The binder covers a mostly helical surface of a hemerythrin-like metal-binding protein from Pseudomonadota, where aromatic and aliphatic side chains lie among acidic ones.

Target: MSNPPVFTWSDRFLLGHRTIDDTHREFVDCVDALLRARDAEIPAALDAFARHAEAHFAQEDAWLSAADFPTGGDCHIDEHAKVMASVREVQELVAKGEVEIARELAQALMDWFPGHADYMDSALATWLVKKSHDGRPLVLRRKENL

Starting 68-residue minibinder: MNFKNLSKEELKARLREELREGVRYWEENGEPSERFIRLLKSPMNLEQRAVFYQQLRAFRAEYRRSQQ

Predicted starting complex, target first:
């Protein structure tokens, strides 16, 4: 019997851009799977997260590299790069049998993600939605504040 | 600003004034200050960045409560 979920999706994570929100649901699921993985499951769960994160960050980095993206895009890209560097280091340790470090990584990702999304991905999502409306006034979206 | 080798509690203490001021400026002006942007660019490992965001969110909540 698997452990109960530790990191679960909530509508408070919605940023209002379909691709970002779908990707963030998958992020949460991958991190939760890694948090709950048994020792024997850790290599596969970590690989699944790494593949997710590579695709996730690559898509966001492509958007963030637009010449008209506001201030902070390079900082956002740098943060993604640092996360990927940590993932690769942990993959090497897991390959040597040090599986507990993967759980420490997953805990750090769970702690990191809400703030990263609130402050960095929200700016990206807002910019993308504005671009898709071709400059028309945005309809304000309600979000639960916490 | 250099946070290398700080403990979690040392990091929280170092960041307290910077984050409180950065939140106030951002909430009042609709955009982050240049000082806050430089703070965002400061080197931090993943665990330190998580602490940074947790404190930032806490100060934002504190600021918003103070405005009600």
């Amino acid at each position: 019997m698997s452990n109960p979920p530790v990191f679960t999706w909530s509508d408070r994570f919605l940023l209002g851009h379909r691709t970002i929100d779908d990707t963030h649901r998958e992020f949460v699921d991958c991190v939760d799977a890694l948090l709950r993985a048994r020792d024997a499951e850790i290599p596969a769960a970590l690989d699944a997260f790494a593949r997710h994160a590579e695709a996730h960050f690559a898509q966001e980095d492509a958007w963030l590299s637009a010449a008209d993206f506001p201030t902070g895009g390079d900082c956002h890209i740098d943060e993604h790069a640092k996360v990927m560097a940590s993932v690769r280091e942990v993959q090497e340790l897991v390959a040597k049998g040090e599986v507990e470090i993967a759980r420490e990584l997953a805990q750090a990702l769970m702690d990191w993600f809400p703030g990263h999304a609130d402050y960095m991905d929200s700016a990206l999502a807002t910019w993308l939605v504005k671009k898709s409306h071709d400059g028309r006034p945005l309809v304000l979206r309600r979000k639960e504040n916490l | 600003m250099n946070f290398k080798n700080l403990s979690k509690e040392e990091l929280k203490a170092r960041l307290r004034e910077e984050l409180r001021e950065g939140v106030r400026y951002w909430e009042e002006n609709g955009e982050p200050s240049e000082r806050f942007i430089r703070l965002l660019k400061s080197p931090m490992n993943l665990e330190q960045r998580a602490v940074f965001y947790q404190q930032l969110r806490a100060f934002r909540a504190e600021y918003r409560r103070s405005q009600q």

All structures and binding changes here are computed predictions, not observations. Each step edits the baseline, the best binder so far, and edits carry forward only where stated.

## Step 1

Problem: Tyr53 hydrogen-bonds to target Glu79 amid aromatic contacts, Arg57 pairs with target Asp118, and Arg64 has no steady partner. What do tyrosine 53 to proline, arginine 57 to leucine and arginine 64 to lysine do to affinity?

Solution: They sharply lower predicted affinity, and no reliable pose emerges. Proline plausibly disrupts helix 3, though its effect is not isolated.

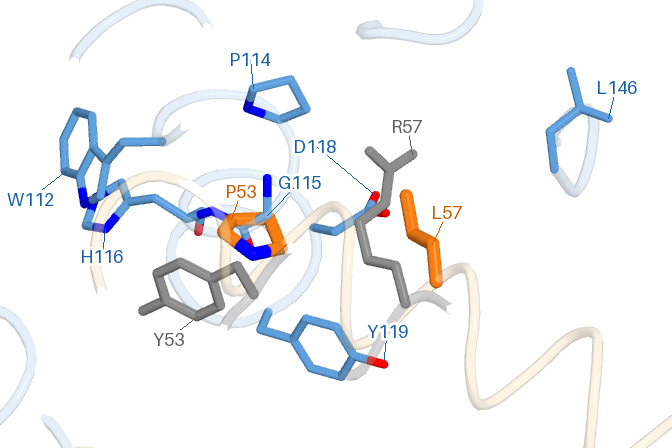
Tyrosine 53 to proline and arginine 57 to leucine, overlaid on the baseline pose, with old side chains gray, new ones orange, and target residues including Trp112 and Asp118 blue. Throughout, dashed lines are the polar contacts of just the one model drawn; the discussion ignores those that don't recur across predictions.

## Step 2

Problem: The binder's Tyr53 ring touches target Glu79, Trp112, Gly115, His116 and Tyr119. True or false: tyrosine 53 to glutamine leaves binding about equal?

Solution: False; predicted binding is weaker. Glutamine keeps the Glu79 hydrogen bond but loses Tyr119, suggesting that the ring's broad surface matters too.

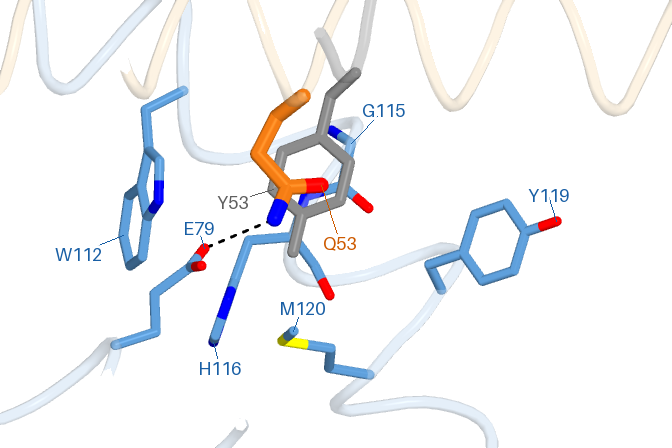
Tyrosine 53 to glutamine, near target Glu79 and Tyr119.

## Step 3

Problem: Met44 and Gln54 graze target Lys82 and Asp111 respectively, while Leu56 meets target Tyr119. What happens with methionine 44 to glutamate, glutamine 54 to histidine and leucine 56 to methionine?

Solution: Predicted affinity falls steeply. Without a dependable pose, contacts cannot explain why.

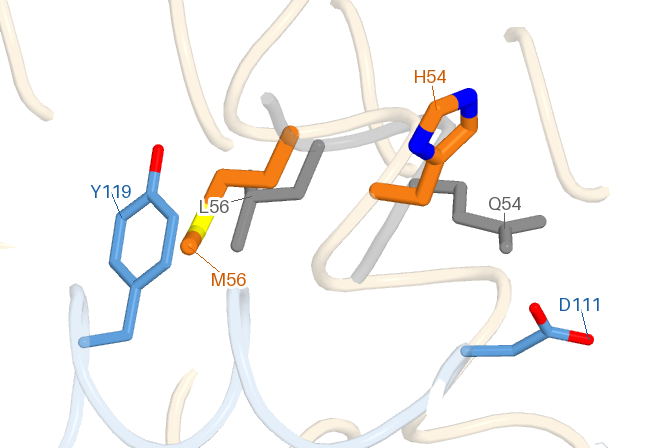
Leucine 56 to methionine and glutamine 54 to histidine, overlaid near target Asp111 and Tyr119.

## Step 4

Problem: Leu46, on helix 3, nestles against target Ala108, Leu109 and Trp112. What is the verdict on leucine 46 to aspartate?

Solution: Unfavorable: much weaker predicted binding, with no settled placement. Burying a charge in this hydrophobic patch is probably costly.

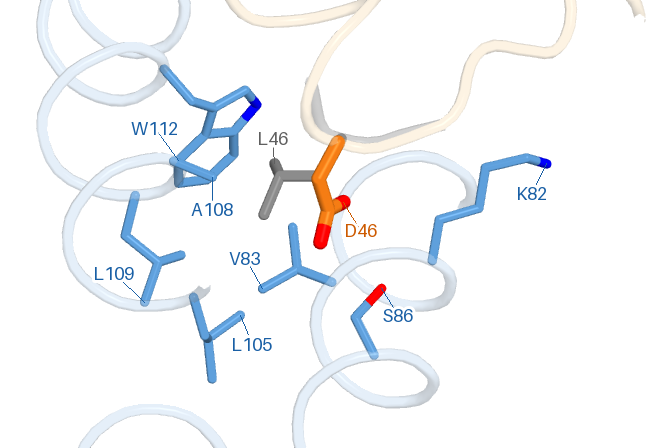
Leucine 46 to aspartate, overlaid near target Ala108, Leu109 and Trp112.

## Step 5

Problem: Trp26, on helix 1, rests on target Tyr119. Which way does tryptophan 26 to histidine shift affinity?

Solution: Upward, in the prediction, and this becomes the baseline. Histidine keeps the contact, while binder Phe36 and Leu40 now reach Tyr119 and Arg60 leaves it. The smaller ring may let helix 2 settle closer.

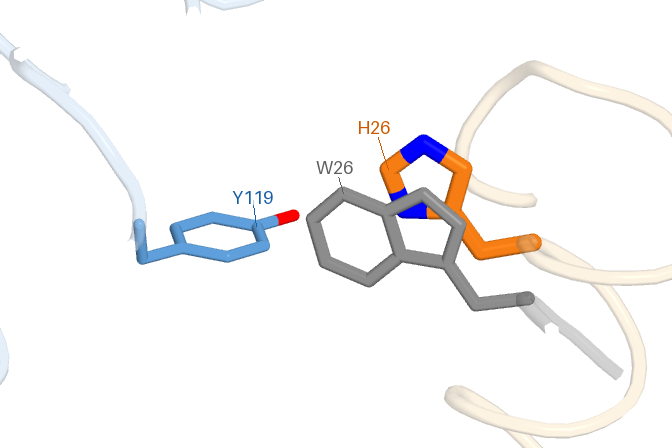
Tryptophan 26 to histidine, beside target Tyr119.

## Step 6

Problem: Ala50 sits against target Asp111 and Trp112. With alanine 50 to glycine, does the binder hold on differently?

Solution: Yes, its modelled hold is far weaker. Glycine hardly reaches either residue. The missing methyl probably costs both packing and helix stability.

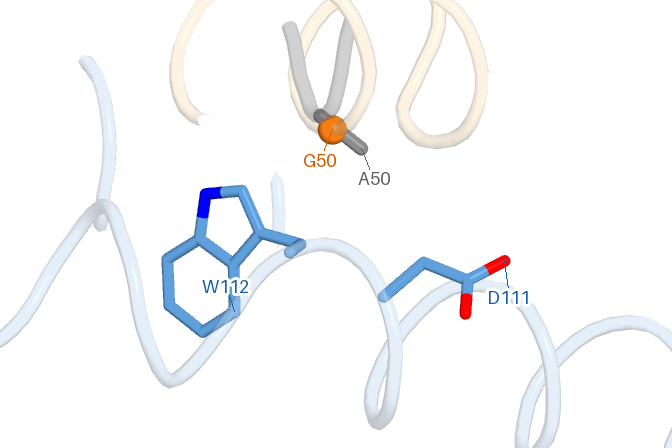
Alanine 50 to glycine, near target Asp111 and Trp112.

## Step 7

Problem: Leu40 touches target Tyr119, while Arg49 and Tyr53 engage target Glu79 and Trp112. What do leucine 40 to isoleucine, arginine 49 to asparagine and tyrosine 53 to valine do?

Solution: They greatly lower computed affinity, leaving the pose uncertain. Losing both partners of Glu79 is a plausible cause.

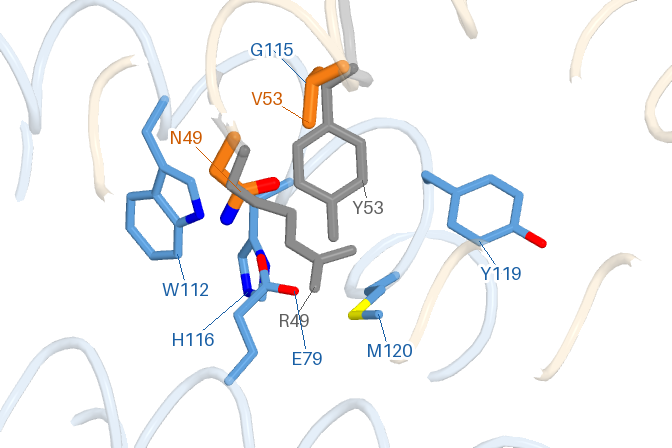
Tyrosine 53 to valine and arginine 49 to asparagine, overlaid near target Glu79 and Trp112.

## Step 8

Problem: Loop residue Pro32 brushes target Tyr119, and Ser66 has no steady contact. True or false: proline 32 to asparagine with serine 66 to alanine changes little?

Solution: False; predicted binding is much worse. Asn32 hydrogen-bonds to Tyr119, but binder Ile37 and Leu40 lose their contacts. Proline's rigidity may help position helix 2.

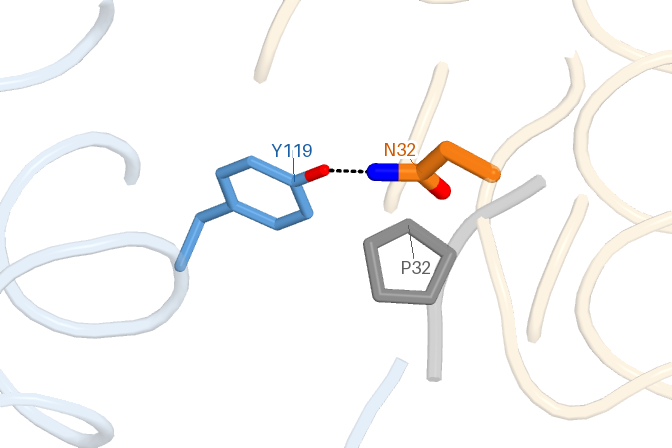
Proline 32 to asparagine, beside target Tyr119.

## Step 9

Problem: Leu46, Ala50 and Tyr53 all touch target Trp112. What happens with leucine 46 to tryptophan, alanine 50 to glutamate and tyrosine 53 to threonine?

Solution: Expected affinity plunges, with no trustworthy pose. Crowding, repulsion from target Asp111 and the lost tyrosine ring could each contribute.

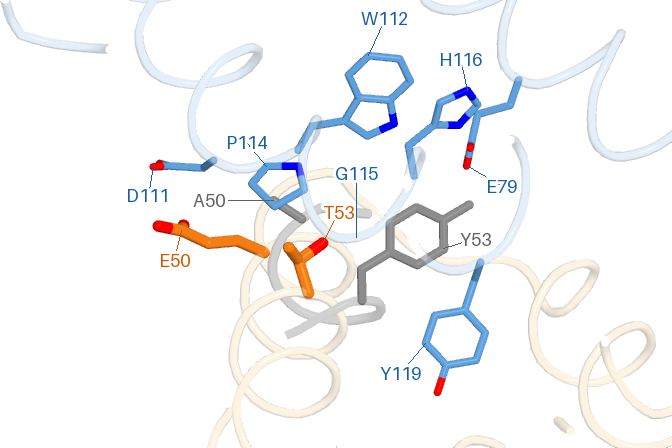
Tyrosine 53 to threonine and alanine 50 to glutamate, near target Asp111 and Trp112.

## Step 10

Problem: Phe36, Tyr53 and Arg60 engage target Tyr119, Glu79 and Asp118 respectively. What is the verdict on phenylalanine 36 to isoleucine, tyrosine 53 to asparagine and arginine 60 to asparagine?

Solution: Strongly unfavorable for predicted binding. Placement becomes unclear, perhaps because two rings and a salt bridge disappear together.

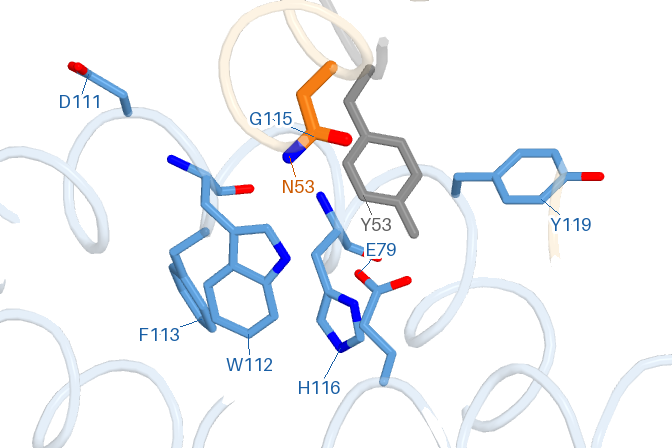
Tyrosine 53 to asparagine, overlaid near target Glu79 and Trp112.

## Step 11

Problem: Lys41 and Arg49 form salt bridges with target Asp74 and Glu79 respectively. Which way do lysine 41 to isoleucine and arginine 49 to lysine shift affinity?

Solution: Steeply downward, as modelled. The Asp74 bridge goes, and Lys49 keeps Glu79 but loses target Trp112 and approaches the like-charged target Lys82. Charge alone may not replace arginine's flat packing surface.

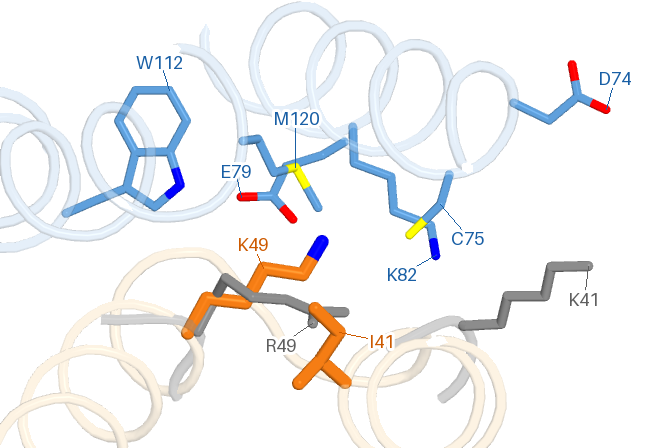
Arginine 49 to lysine and lysine 41 to isoleucine, near target Asp74, Glu79 and Lys82.

## Step 12

Problem: Glu47 skims target Ala108, Ala50 meets target Asp111 and Trp112, and Gln54 grazes Asp111. Do glutamate 47 to serine, alanine 50 to threonine and glutamine 54 to methionine alter the hold?

Solution: Yes, the predicted hold weakens. Thr50 and Met54 touch Asp111, but position 50 loses Trp112, suggesting that branched threonine fits poorly.

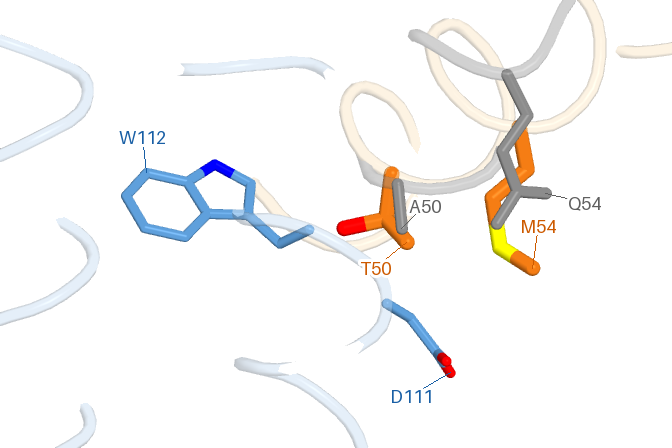
Alanine 50 to threonine and glutamine 54 to methionine, near target Asp111 and Trp112.

## Step 13

Problem: Glu17 has no steady partner, Lys41 meets target Asp74 and Cys75, and Arg57 bonds to target Asp118 and the Pro114 backbone. What do glutamate 17 to aspartate, lysine 41 to arginine and arginine 57 to leucine do?

Solution: They raise predicted affinity, and all three enter the baseline. Arg41 keeps lysine's contacts, and Leu57 lies against target Pro114 and Gly115. Binder Gln54 gains a hydrogen bond to target Asp111, and Leu46 reaches target Ser86. Closer packing may outweigh the lost salt bridge, though no edit is isolated.

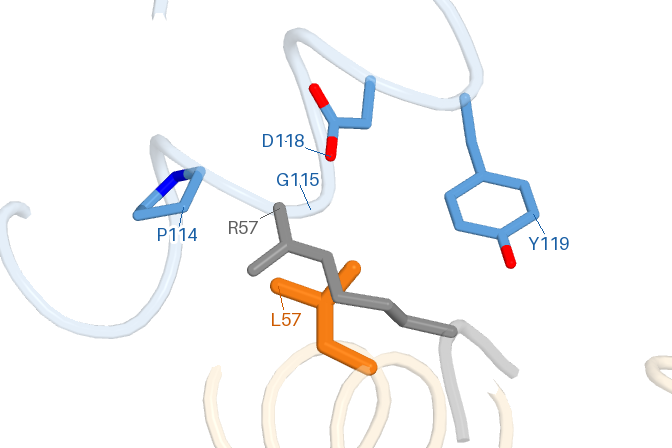
Arginine 57 to leucine, near target Pro114, Gly115 and Asp118.

## Step 14

Problem: Met44 brushes target Lys82, while Gln54 and Arg60 bond to target Asp111 and Asp118 respectively. True or false: methionine 44 to tyrosine, glutamine 54 to tryptophan and arginine 60 to leucine leave binding similar?

Solution: False; computed binding is far worse, with no convincing pose. Depriving both aspartates of their polar partners may explain it.

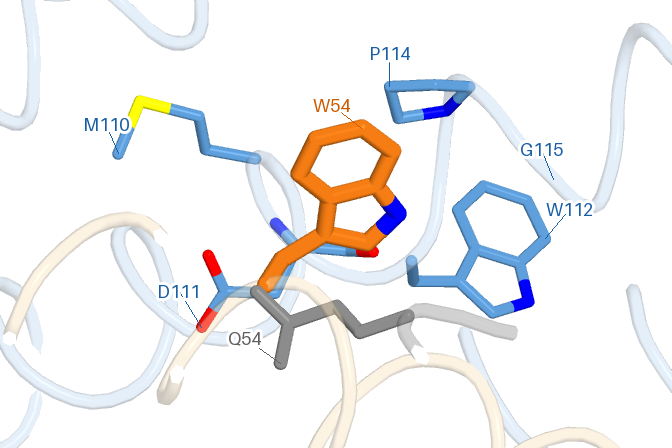
Glutamine 54 to tryptophan, overlaid near target Asp111.

## Step 15

Problem: Leu46 and Ala50 adjoin target Trp112, and Leu57 covers target Pro114 and Gly115. What happens with leucine 46 to isoleucine, alanine 50 to glutamate and leucine 57 to glutamate?

Solution: Predicted affinity falls heavily. The binder adopts another pose, with Glu50 pairing with target Arg18. The original acidic site probably repels the added glutamates.

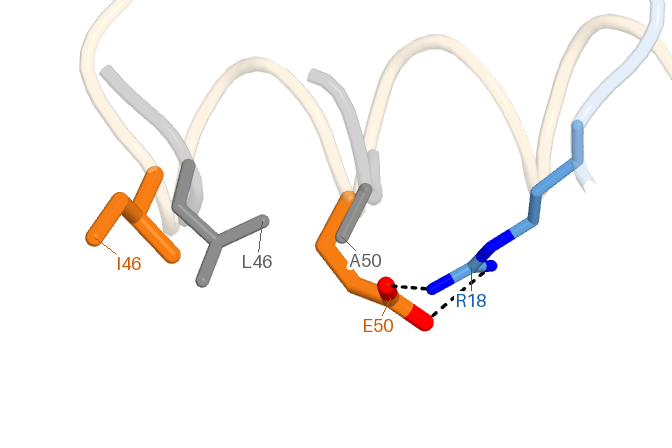
Leucine 46 to isoleucine and alanine 50 to glutamate, with target Arg18 and the old binder overlaid on the new pose.

## Step 16

Problem: Gln54 hydrogen-bonds to target Asp111. What is the verdict on glutamine 54 to asparagine?

Solution: Unfavorable: far weaker modelled binding. Asn54 only grazes Asp111, and binder Leu46 loses target Ser86. With one methylene fewer, the amide apparently falls short.

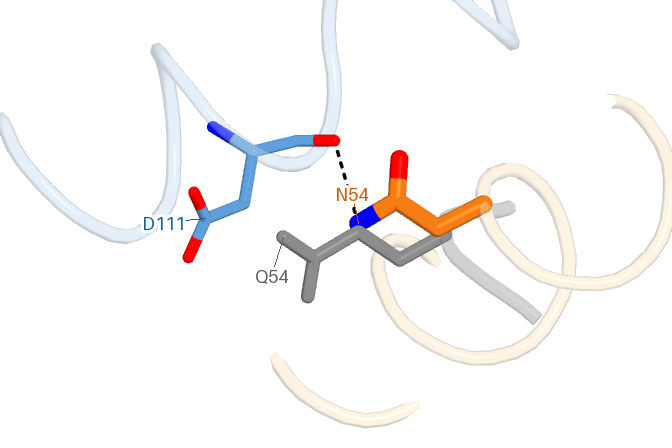
Glutamine 54 to asparagine, beside target Asp111.

## Step 17

Problem: Arg41 and Arg60 pair with target Asp74 and Asp118 respectively, and Leu57 covers target Pro114 and Gly115. Which way do arginine 41 to serine, leucine 57 to isoleucine and arginine 60 to glutamate shift affinity?

Solution: Far downward, in the prediction. Both salt bridges vanish and Ile57 misses Gly115. A hydrogen bond from Glu60 to target Tyr119 seemingly cannot compensate.

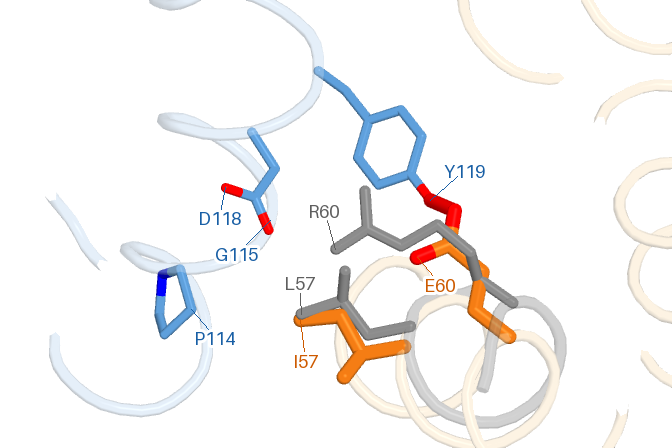
Leucine 57 to isoleucine and arginine 60 to glutamate, near target Pro114, Asp118 and Tyr119.

## Step 18

Problem: Arg49 and Tyr53 share target Glu79 and Trp112. With arginine 49 to phenylalanine and tyrosine 53 to proline, does the hold change?

Solution: Yes, the predicted hold loosens greatly, and the pose is unresolved. Neither new side chain can hydrogen-bond to Glu79, and proline likely distorts the helix.

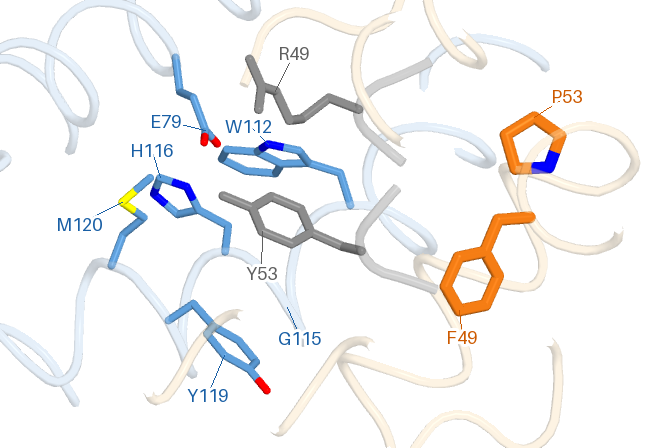
Tyrosine 53 to proline and arginine 49 to phenylalanine, overlaid near target Glu79 and Trp112.

## Step 19

Problem: On helix 2, Ile37 now lacks steady contacts, and Arg41 meets target Asp74 and Cys75. What do isoleucine 37 to glutamine and arginine 41 to tyrosine do?

Solution: They raise computed affinity, and both are kept. Tyr41 hydrogen-bonds to the target's Thr71 backbone and lies against its Gly72, Cys75 and Met120, while Gln37 brushes Thr71. The ring's wider coverage plausibly helps, though the edits are not tested separately.

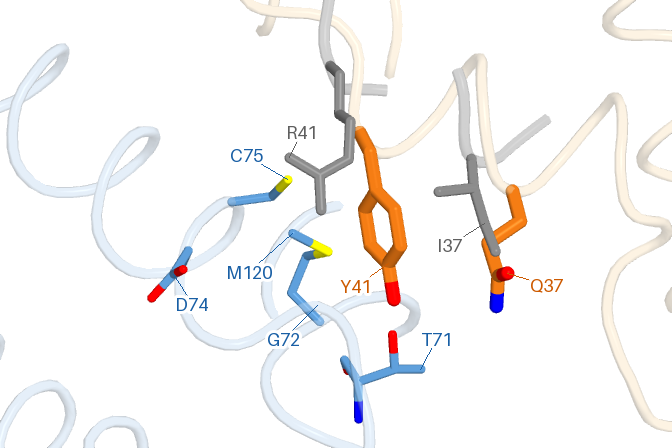
Arginine 41 to tyrosine and isoleucine 37 to glutamine, near target Thr71, Cys75 and Met120.

## What the target wants

The best design combines steps 5, 13 and 19 and is predicted to bind far better than the start, with a confidently modelled interface.

Final sequence: MNFKNLSKEELKARLRDELREGVRYHEENGEPSERFQRLLYSPMNLEQRAVFYQQLLAFRAEYRRSQQ

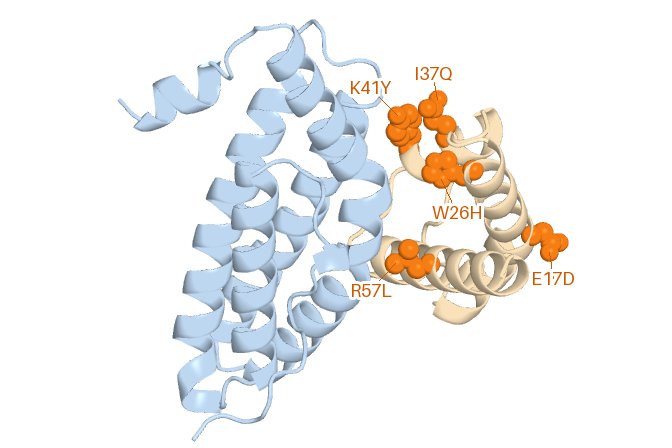
The final complex, with the target pale blue, the binder pale orange and side chains that differ from the start as orange spheres.

The predictions favor a core on binder helix 3: hydrophobic Leu46 and small Ala50 against target Ala108 and Trp112, with Arg49 and aromatic Tyr53 each engaging target Glu79 and Trp112. Further along, they favor glutamine's reach at 54 for target Asp111, leucine at 57 over target Pro114 and Gly115, and a positive charge at 60 for target Asp118. Binder His26, Phe36, Leu40 and Leu56 surround target Tyr119, while Tyr41 covers the target's Thr71 loop. Evidence for positions 41, 49, 57 and 60 comes only from combined edits.

The predictions disfavor acidic residues on the contact face of helix 3, glycine at 50, a shorter amide at 54 and every tested replacement of Tyr53.